User: The target is a DNA mismatch endonuclease (patch repair protein) from Actinomycetes, possibly just one domain of it.

Target sequence: MSARSDEPGRVSPGGALSKKMSTLARRDTAPELLLRRELHRRGLRFRVQVKVPGNRRRTIDIAFTRARLAVYVDGCFWHGCPQHHHRPRSNAEWWDWKIRRNQERDRDTDAQLTAEGWRALRIWEHVPPEDAADLVERAWRAALERRTDT

Starting binder: SLQEEIKELLEENGLEGFELSQVDEYGDYIIAYAFKGDEEEDMDIIVRVRLIKKDGKWYVKSIEEDRDYYD

Predicted starting complex, target first:
Amino acid sequence: MSARSDEPGRVSPGGALSKKMSTLARRDTAPELLLRRELHRRGLRFRVQVKVPGNRRRTIDIAFTRARLAVYVDGCFWHGCPQHHHRPRSNAEWWDWKIRRNQERDRDTDAQLTAEGWRALRIWEHVPPEDAADLVERAWRAALERRTDT
Amino acid sequence: SLQEEIKELLEENGLEGFELSQVDEYGDYIIAYAFKGDEEEDMDIIVRVRLIKKDGKWYVKSIEEDRDYYD
């Protein structure tokens, strides 16, 4: 009975799982990770991958919960960066639709955040980490001041 | 084949179970697109994988992903 149900759990013990996790960690050297490291170096405290209030299907990349500031690092391809546009050779019309759908979802998420008293800050992944961190720190201070004035 | 080689590279990079949907070739540079359904989360995970060829062998240069929730 249980022998067949045990077959699906075949992620190799130790070595293969370690290798796969190491590979995923290399993907974590993306622009978002660099921004988080710079924010941490500056002493800013934040959470990552926090659910948007009232919407478990939407997440916040970097969340400052006390300030109610949501920070996103938008991939240039996925969100349609005007400076780094790349149109795939195959299925180009579908990709145009997909990117437009992502942009619409971004606007909808921002509206949901606003309705819950949050502010959204979206930064293109091509912005250098130090510059992105300057933007975040400035927005974070402004957001904290708004909360203390209520 | 190239498709089989790409599939192996995806698995070696933690992307097992992804279906290769298209491959755009630019000589020694490839952009591969693959997806994997997640029915528990009602979404597809879509990856855009950049591959480069060095000394006759393909390597993954970068992986970018997007979560495409079903509407």

Each effect comes from comparing modelled interfaces, so structures and outcomes alike are computed rather than measured. What does D66V do in the first round?

Model: Computed binding goes down sharply. On the binder's fourth strand, Asp66 rests against target Trp78, forms a salt bridge with Lys98 and hydrogen-bonds to Asn102. Valine can make neither polar contact, which may be why the model finds no reliable placement for this variant. The starting design remains the template.

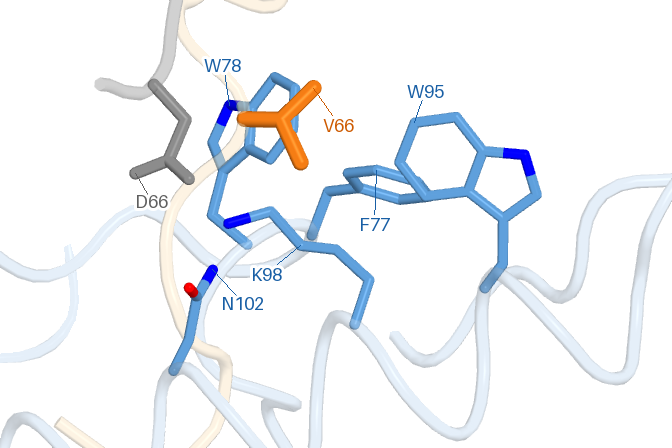
D66V is overlaid on the earlier pose, with the old side chain gray, the new one orange and target residues, including Trp78, Lys98 and Asn102, blue. These views use one predicted model apiece and draw its polar contacts as dashes; a bond that most other predictions lack is treated as absent in the text.

User: What about E64S, on the same strand?

Model: It comes out ahead in the prediction and becomes the template. Binder Glu64 lies against target Trp78 but also near Glu125, another negative charge. Serine hydrogen-bonds to Trp78 and probably relieves that repulsion. The binder shifts too, and its Asp71 gains a salt bridge to target Arg57.

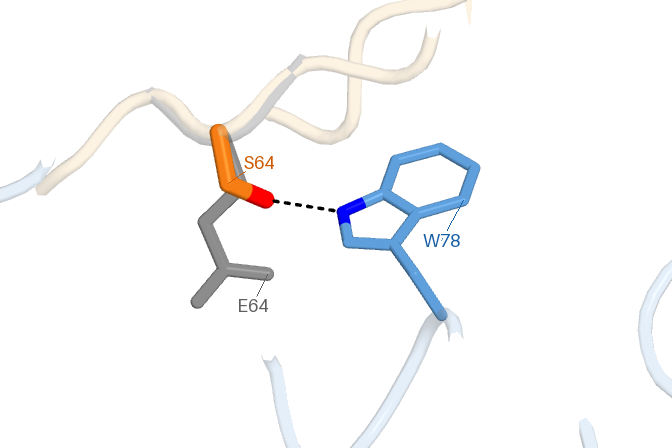
E64S is shown beside target Trp78, with the old binder laid onto the new pose.

User: With Ser64 in place, how does E25V fare?

Model: The variant is far less likely to bind, by the model. Glu25, on the binder's first strand, hydrogen-bonds to target Arg89 through its backbone. Valine could in principle do the same, so this contact does not explain why the complex becomes uncertain.

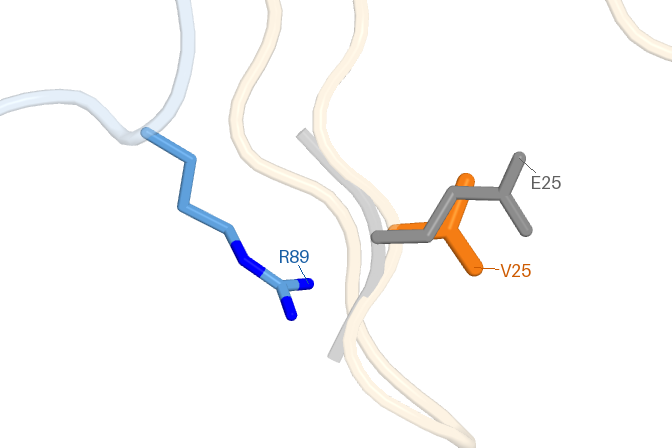
E25V is overlaid on the earlier pose near target Arg89.

User: And Y33R, on the second strand?

Model: It falls far behind in the prediction. Binder Tyr33 nestles against target Phe77, Pro88 and Trp95, a largely nonpolar patch suited to an aromatic ring. Arginine's flexible, charged side chain is probably a poor substitute there, and no dependable pose emerges.

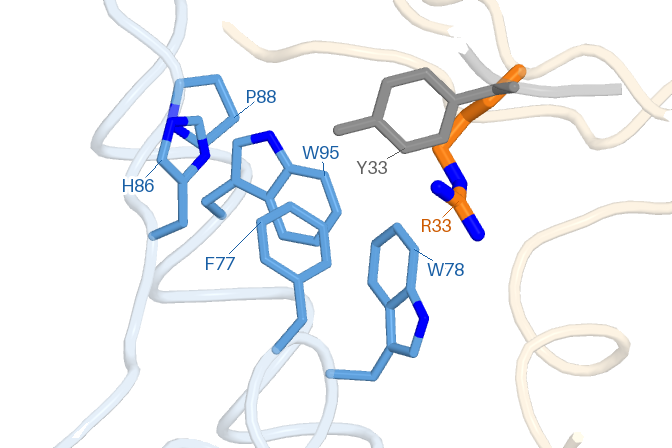
Y33R is shown among target Phe77, Trp78, His86, Pro88 and Trp95.

User: What happens when S21N, D24N and Y70F come together?

Model: Computed binding drops steeply, and the binder's placement is unresolved. In the template, binder Ser21 has no stable contact, Asp24 lies against target Arg89 and hydrogen-bonds to its backbone, and Tyr70 only grazes target Arg101. Asp24 has the most contact to lose, but this round cannot separate the three changes.

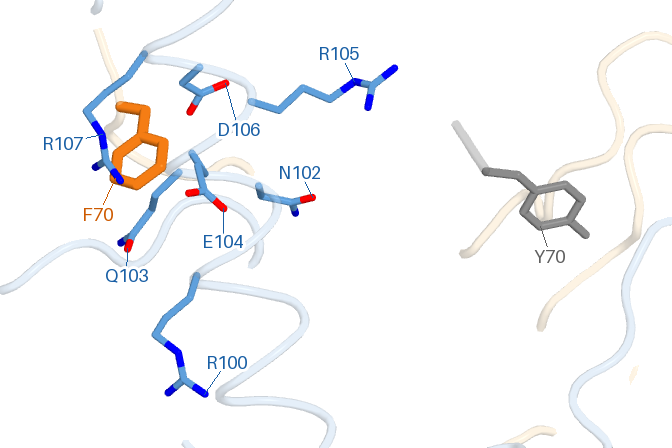
Y70F is overlaid on the earlier pose near target residues including Arg100, Asn102 and Arg105.

User: How does K36Q do?

Model: By the model, it is much less likely to bind. Lys36, on the binder's second strand, leans on target Met21, presumably through its hydrocarbon stretch. Shorter, neutral glutamine may fit less well, though that modest contact hardly explains the loss of a trustworthy pose.

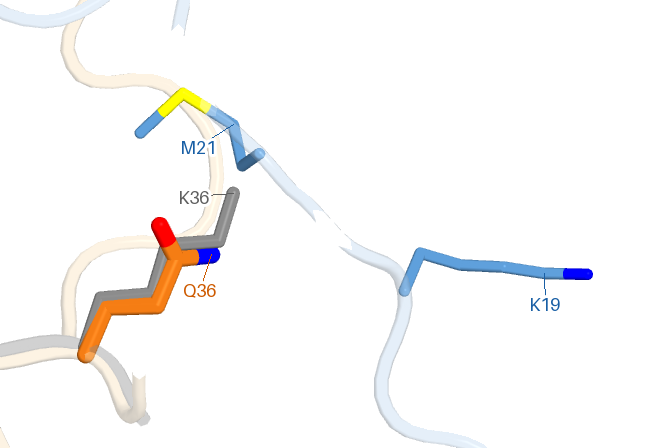
K36Q is overlaid on the earlier pose beside target Lys19 and Met21.

User: What about S21V, D68Y and Y69Q in one round?

Model: They come out far behind in the prediction, with no settled binding position. Binder Asp68 forms salt bridges with target Lys98 and Arg101. Binder Tyr69 lies against target Arg57 and Arg105, while its backbone hydrogen-bonds to Arg101. Removing both an acid and a ring from this basic patch is a plausible cause, but no change is isolated, including the one at the otherwise uninvolved Ser21.

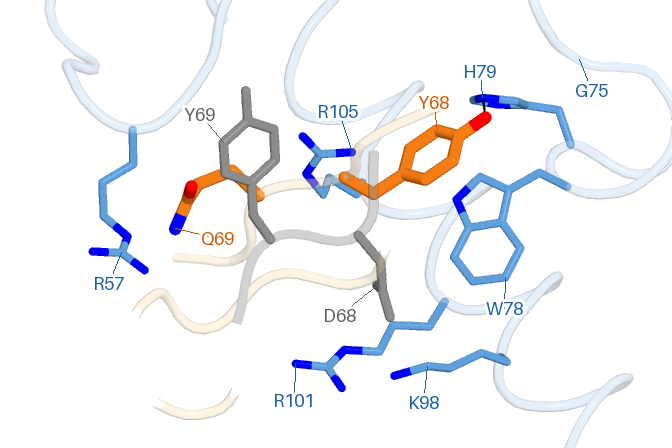
D68Y and Y69Q are shown with target residues including Arg57, Lys98, Arg101 and Arg105.

User: And Q3Y with D68I and D71E?

Model: Computed binding goes down. Binder Ile68 makes nonpolar contact with target Trp94 and Lys98 but gives up aspartate's salt bridges. Binder Glu71 only brushes target Arg4 and Arg57, where Asp71 pairs with Arg57. Position 3, in the binder's helix, has no lasting contact either way.

The pose shifts, bringing binder Leu15 against target Leu24 and binder Phe35 against target Trp94, while binder Tyr69 loses its hold on Arg57 and Arg101. The added packing seemingly fails to repay these losses, and the template stays.

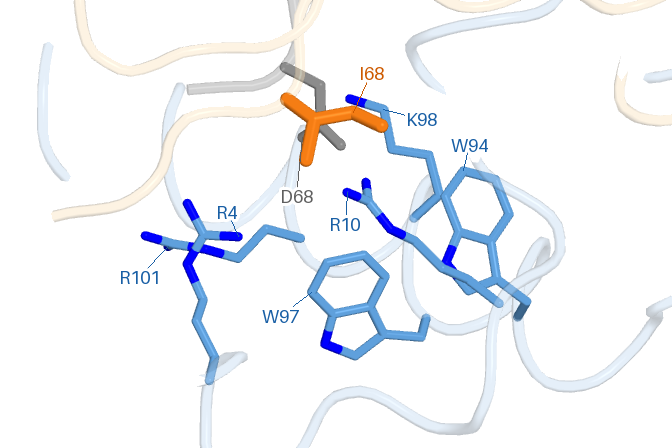
D68I is shown with target residues including Trp94, Trp97, Lys98 and Arg101.

User: What does D66T do?

Model: It comes out behind in the prediction. Binder Thr66 still touches target Trp78 but cannot form the salt bridge to Lys98. As the binder moves, its Asp24 gains hydrogen bonds to target Ser90 and its Asp71 loses the bridge to Arg57. Both threonine and valine set the design back, suggesting that the charge at position 66 matters.

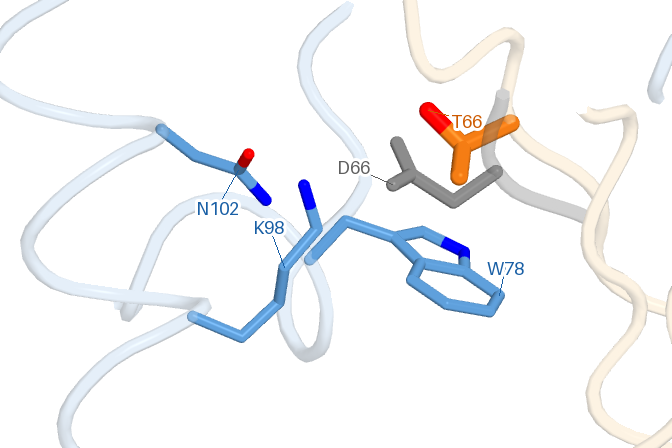
D66T is shown beside target Trp78, Lys98 and Asn102.

User: How about S21D alone?

Model: Computed binding is about level, so the template keeps serine. Neither side chain holds a contact from this first-strand position. The pose shifts and binder Asp71 loses its salt bridge to target Arg57, which suggests that this bridge is dispensable.

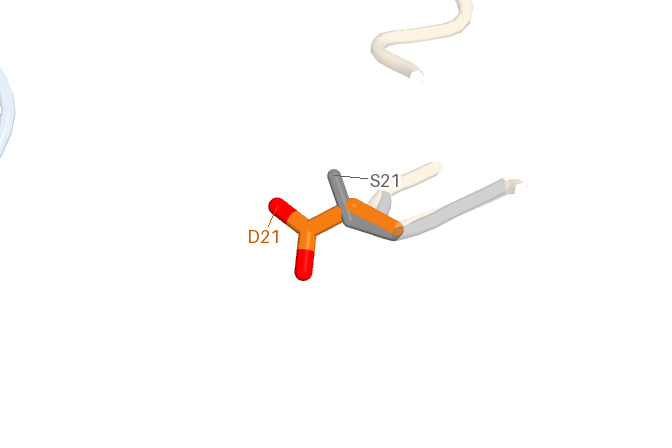
S21D is shown with the old binder laid onto the new pose and no target residue close enough to draw.

User: And Q22K, next door?

Model: That makes the design far less likely to bind, by the model. Binder Gln22 sits against target Ser90 and hydrogen-bonds to its backbone, as well as to Asn91 and Trp95. An amide both donates and accepts hydrogen bonds, whereas lysine only donates and adds a charge. That may be why no convincing complex forms.

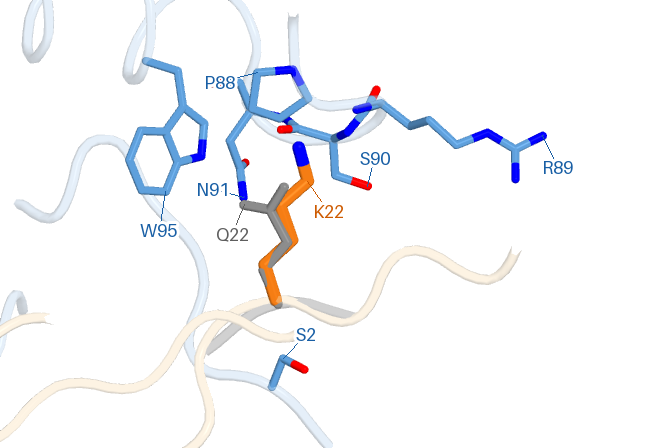
Q22K is overlaid on the earlier pose near target residues including Ser90, Asn91 and Trp95.

User: What does Y70Q do, near the binder's C terminus?

Model: It lands far behind in the prediction, and its placement is unreliable. Binder Tyr70 sits in a loop and only skims target Arg101, so the contacts do not account for such a large effect.

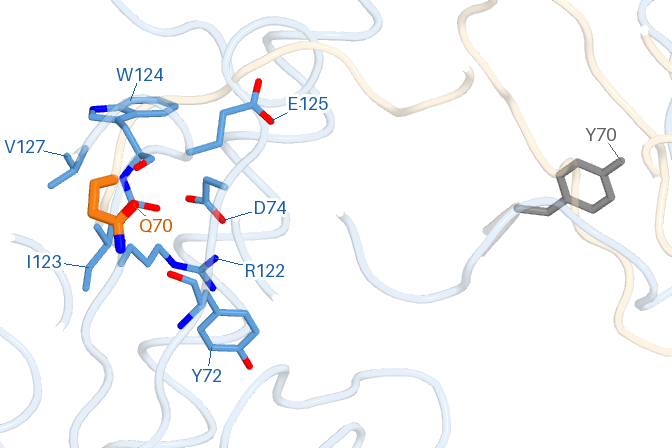
Y70Q is overlaid on the earlier pose with target residues including Tyr72, Arg122, Trp124 and Glu125.

User: How does V47F fare, on the third strand?

Model: Computed binding falls a long way. Binder Val47 makes only glancing contact with target Trp78, and with phenylalanine the model cannot place the binder with certainty. The bulky ring might crowd the interface or the binder's own fold.

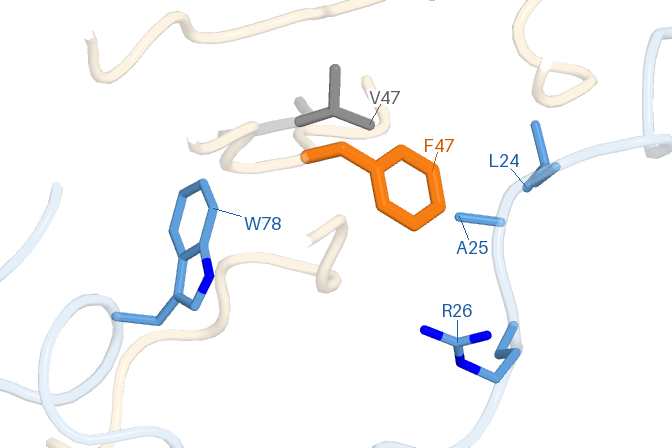
V47F is overlaid on the earlier pose near target Leu24, Ala25, Arg26 and Trp78.

User: What about E39L, in a loop?

Model: It comes out roughly even in the prediction and is not carried forward. Binder Glu39 scarcely reaches target Gly15, and leucine finds no regular partner. A shifted pose adds hydrogen bonds from binder Asp24 to target Ser90, and from the backbones of binder Asn13 and Tyr70 to target Arg27 and Arg57, respectively. They bring no evident net benefit.

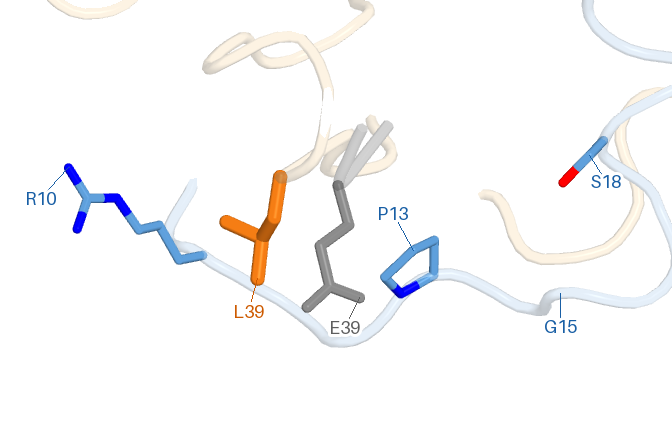
E39L is shown near target Arg10, Pro13, Gly15 and Ser18.

User: And D24M?

Model: The model rates it much less likely to bind and gives it no clear pose. Binder Asp24 lies along target Arg89 and hydrogen-bonds to its backbone, a bond that methionine is poorly equipped to make. Asparagine here also belongs to a variant far behind the template, consistent with a preference for aspartate, although that variant has other changes.

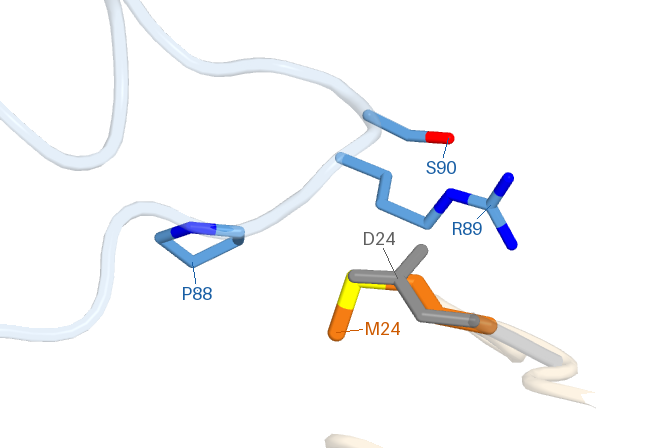
D24M is overlaid on the earlier pose beside target Pro88, Arg89 and Ser90.

User: What happens with Q22I?

Model: Computed binding goes down heavily, leaving the arrangement of the complex in doubt. Isoleucine's side chain can make none of glutamine's hydrogen bonds to target Ser90, Asn91 and Trp95. With both a charged and a nonpolar replacement faring badly, this site appears to need the amide.

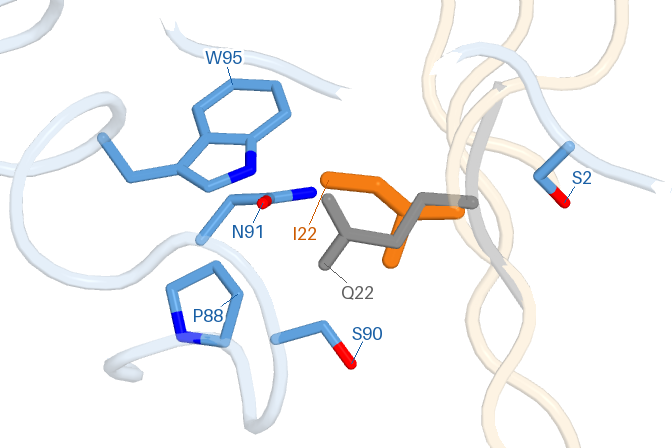
Q22I is overlaid on the earlier pose near target residues including Ser90, Asn91 and Trp95.

User: How do S21M, V23F and V47A do together?

Model: They come out ahead in the prediction, and all three join the template. Binder Met21 reaches target Trp94, where serine has no stable contact, and its flexible, nonpolar side chain suits an indole ring. Binder position 23 stays unengaged as phenylalanine, and Ala47 grazes target Trp78 much as valine does. The shifted pose also presses binder Gln22 against target Trp95. The methionine contact is a plausible source of the gain, but none of these changes is tested alone.

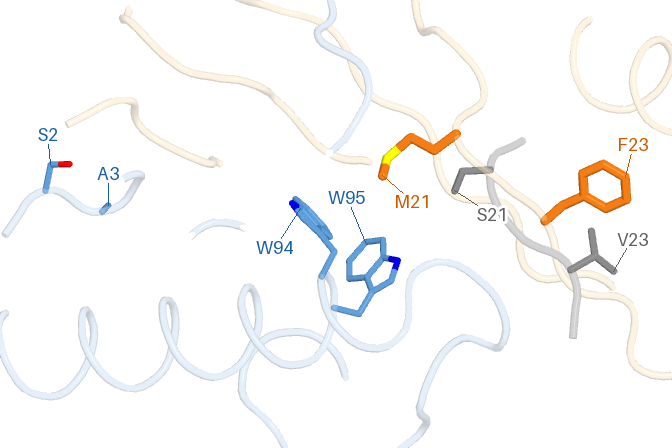
S21M and V23F are shown with target Ser2, Ala3, Trp94 and Trp95.

User: On that template, what does G37R do?

Model: Computed binding goes up, and the change is kept. Neither glycine nor arginine at this second-strand position holds a target contact, so the effect seems indirect. Elsewhere, target Arg105 gains salt bridges with binder Asp66 and Asp68 and a hydrogen bond with the backbone of binder Arg67, while Asp68 loses its packing against target Lys98. The new bonds may explain the gain, though how Arg37 promotes them is unclear.

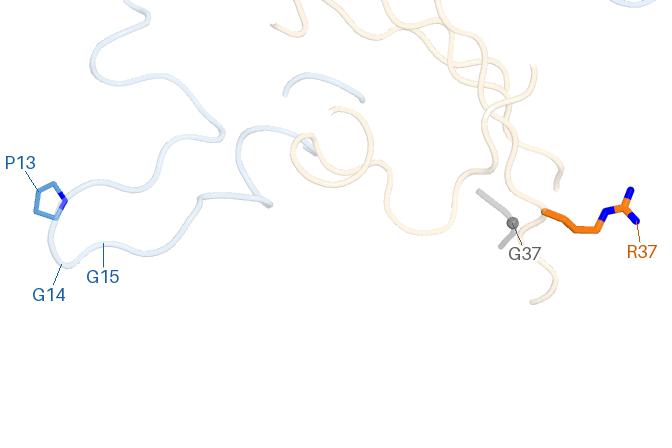
G37R is shown near target Pro13, Gly14 and Gly15.

User: Which design is best overall?

Model: The one carrying S21M, V23F, G37R, V47A and E64S. It comes out far ahead of the start in the prediction, and its interface is modelled with confidence.

Final binder: SLQEEIKELLEENGLEGFELMQFDEYGDYIIAYAFKRDEEEDMDIIARVRLIKKDGKWYVKSISEDRDYYD

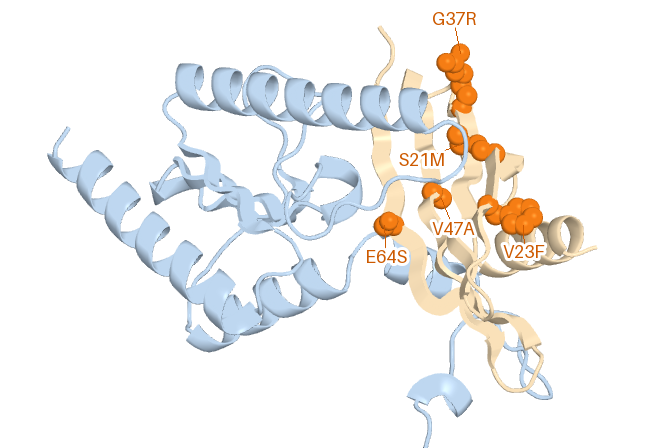
The whole final complex is shown with the target pale blue, the binder pale orange and the side chains that differ from the start as orange spheres.

User: What does this target want from a binder?

Model: The predictions favor a sheet that meets three kinds of surface. Along the target loop from His86 to Asn91, they favor hydrogen bonding from the binder's Gln22 amide, Asp24 carboxylate, Glu25 backbone and Tyr26.

Against the target's aromatic Phe77, Trp78, Trp94 and Trp95, they favor a ring at binder position 33. Binder Ile46, Arg48 and Met21 add packing there, though their separate contributions are untested. At binder position 64, a small polar serine is preferred to an acid near target Glu125.

Facing the target's basic Lys98, Arg101 and Arg105, they favor aspartate at binder position 66 and probably at 68, which is only changed in combination.

The predictions argue against removing those acids, replacing binder Gln22, Asp24 or Tyr33, or adding bulk at position 47. They also counsel care at binder Glu25, Lys36 and Tyr70, where changes cost far more computed binding than the modest contacts suggest.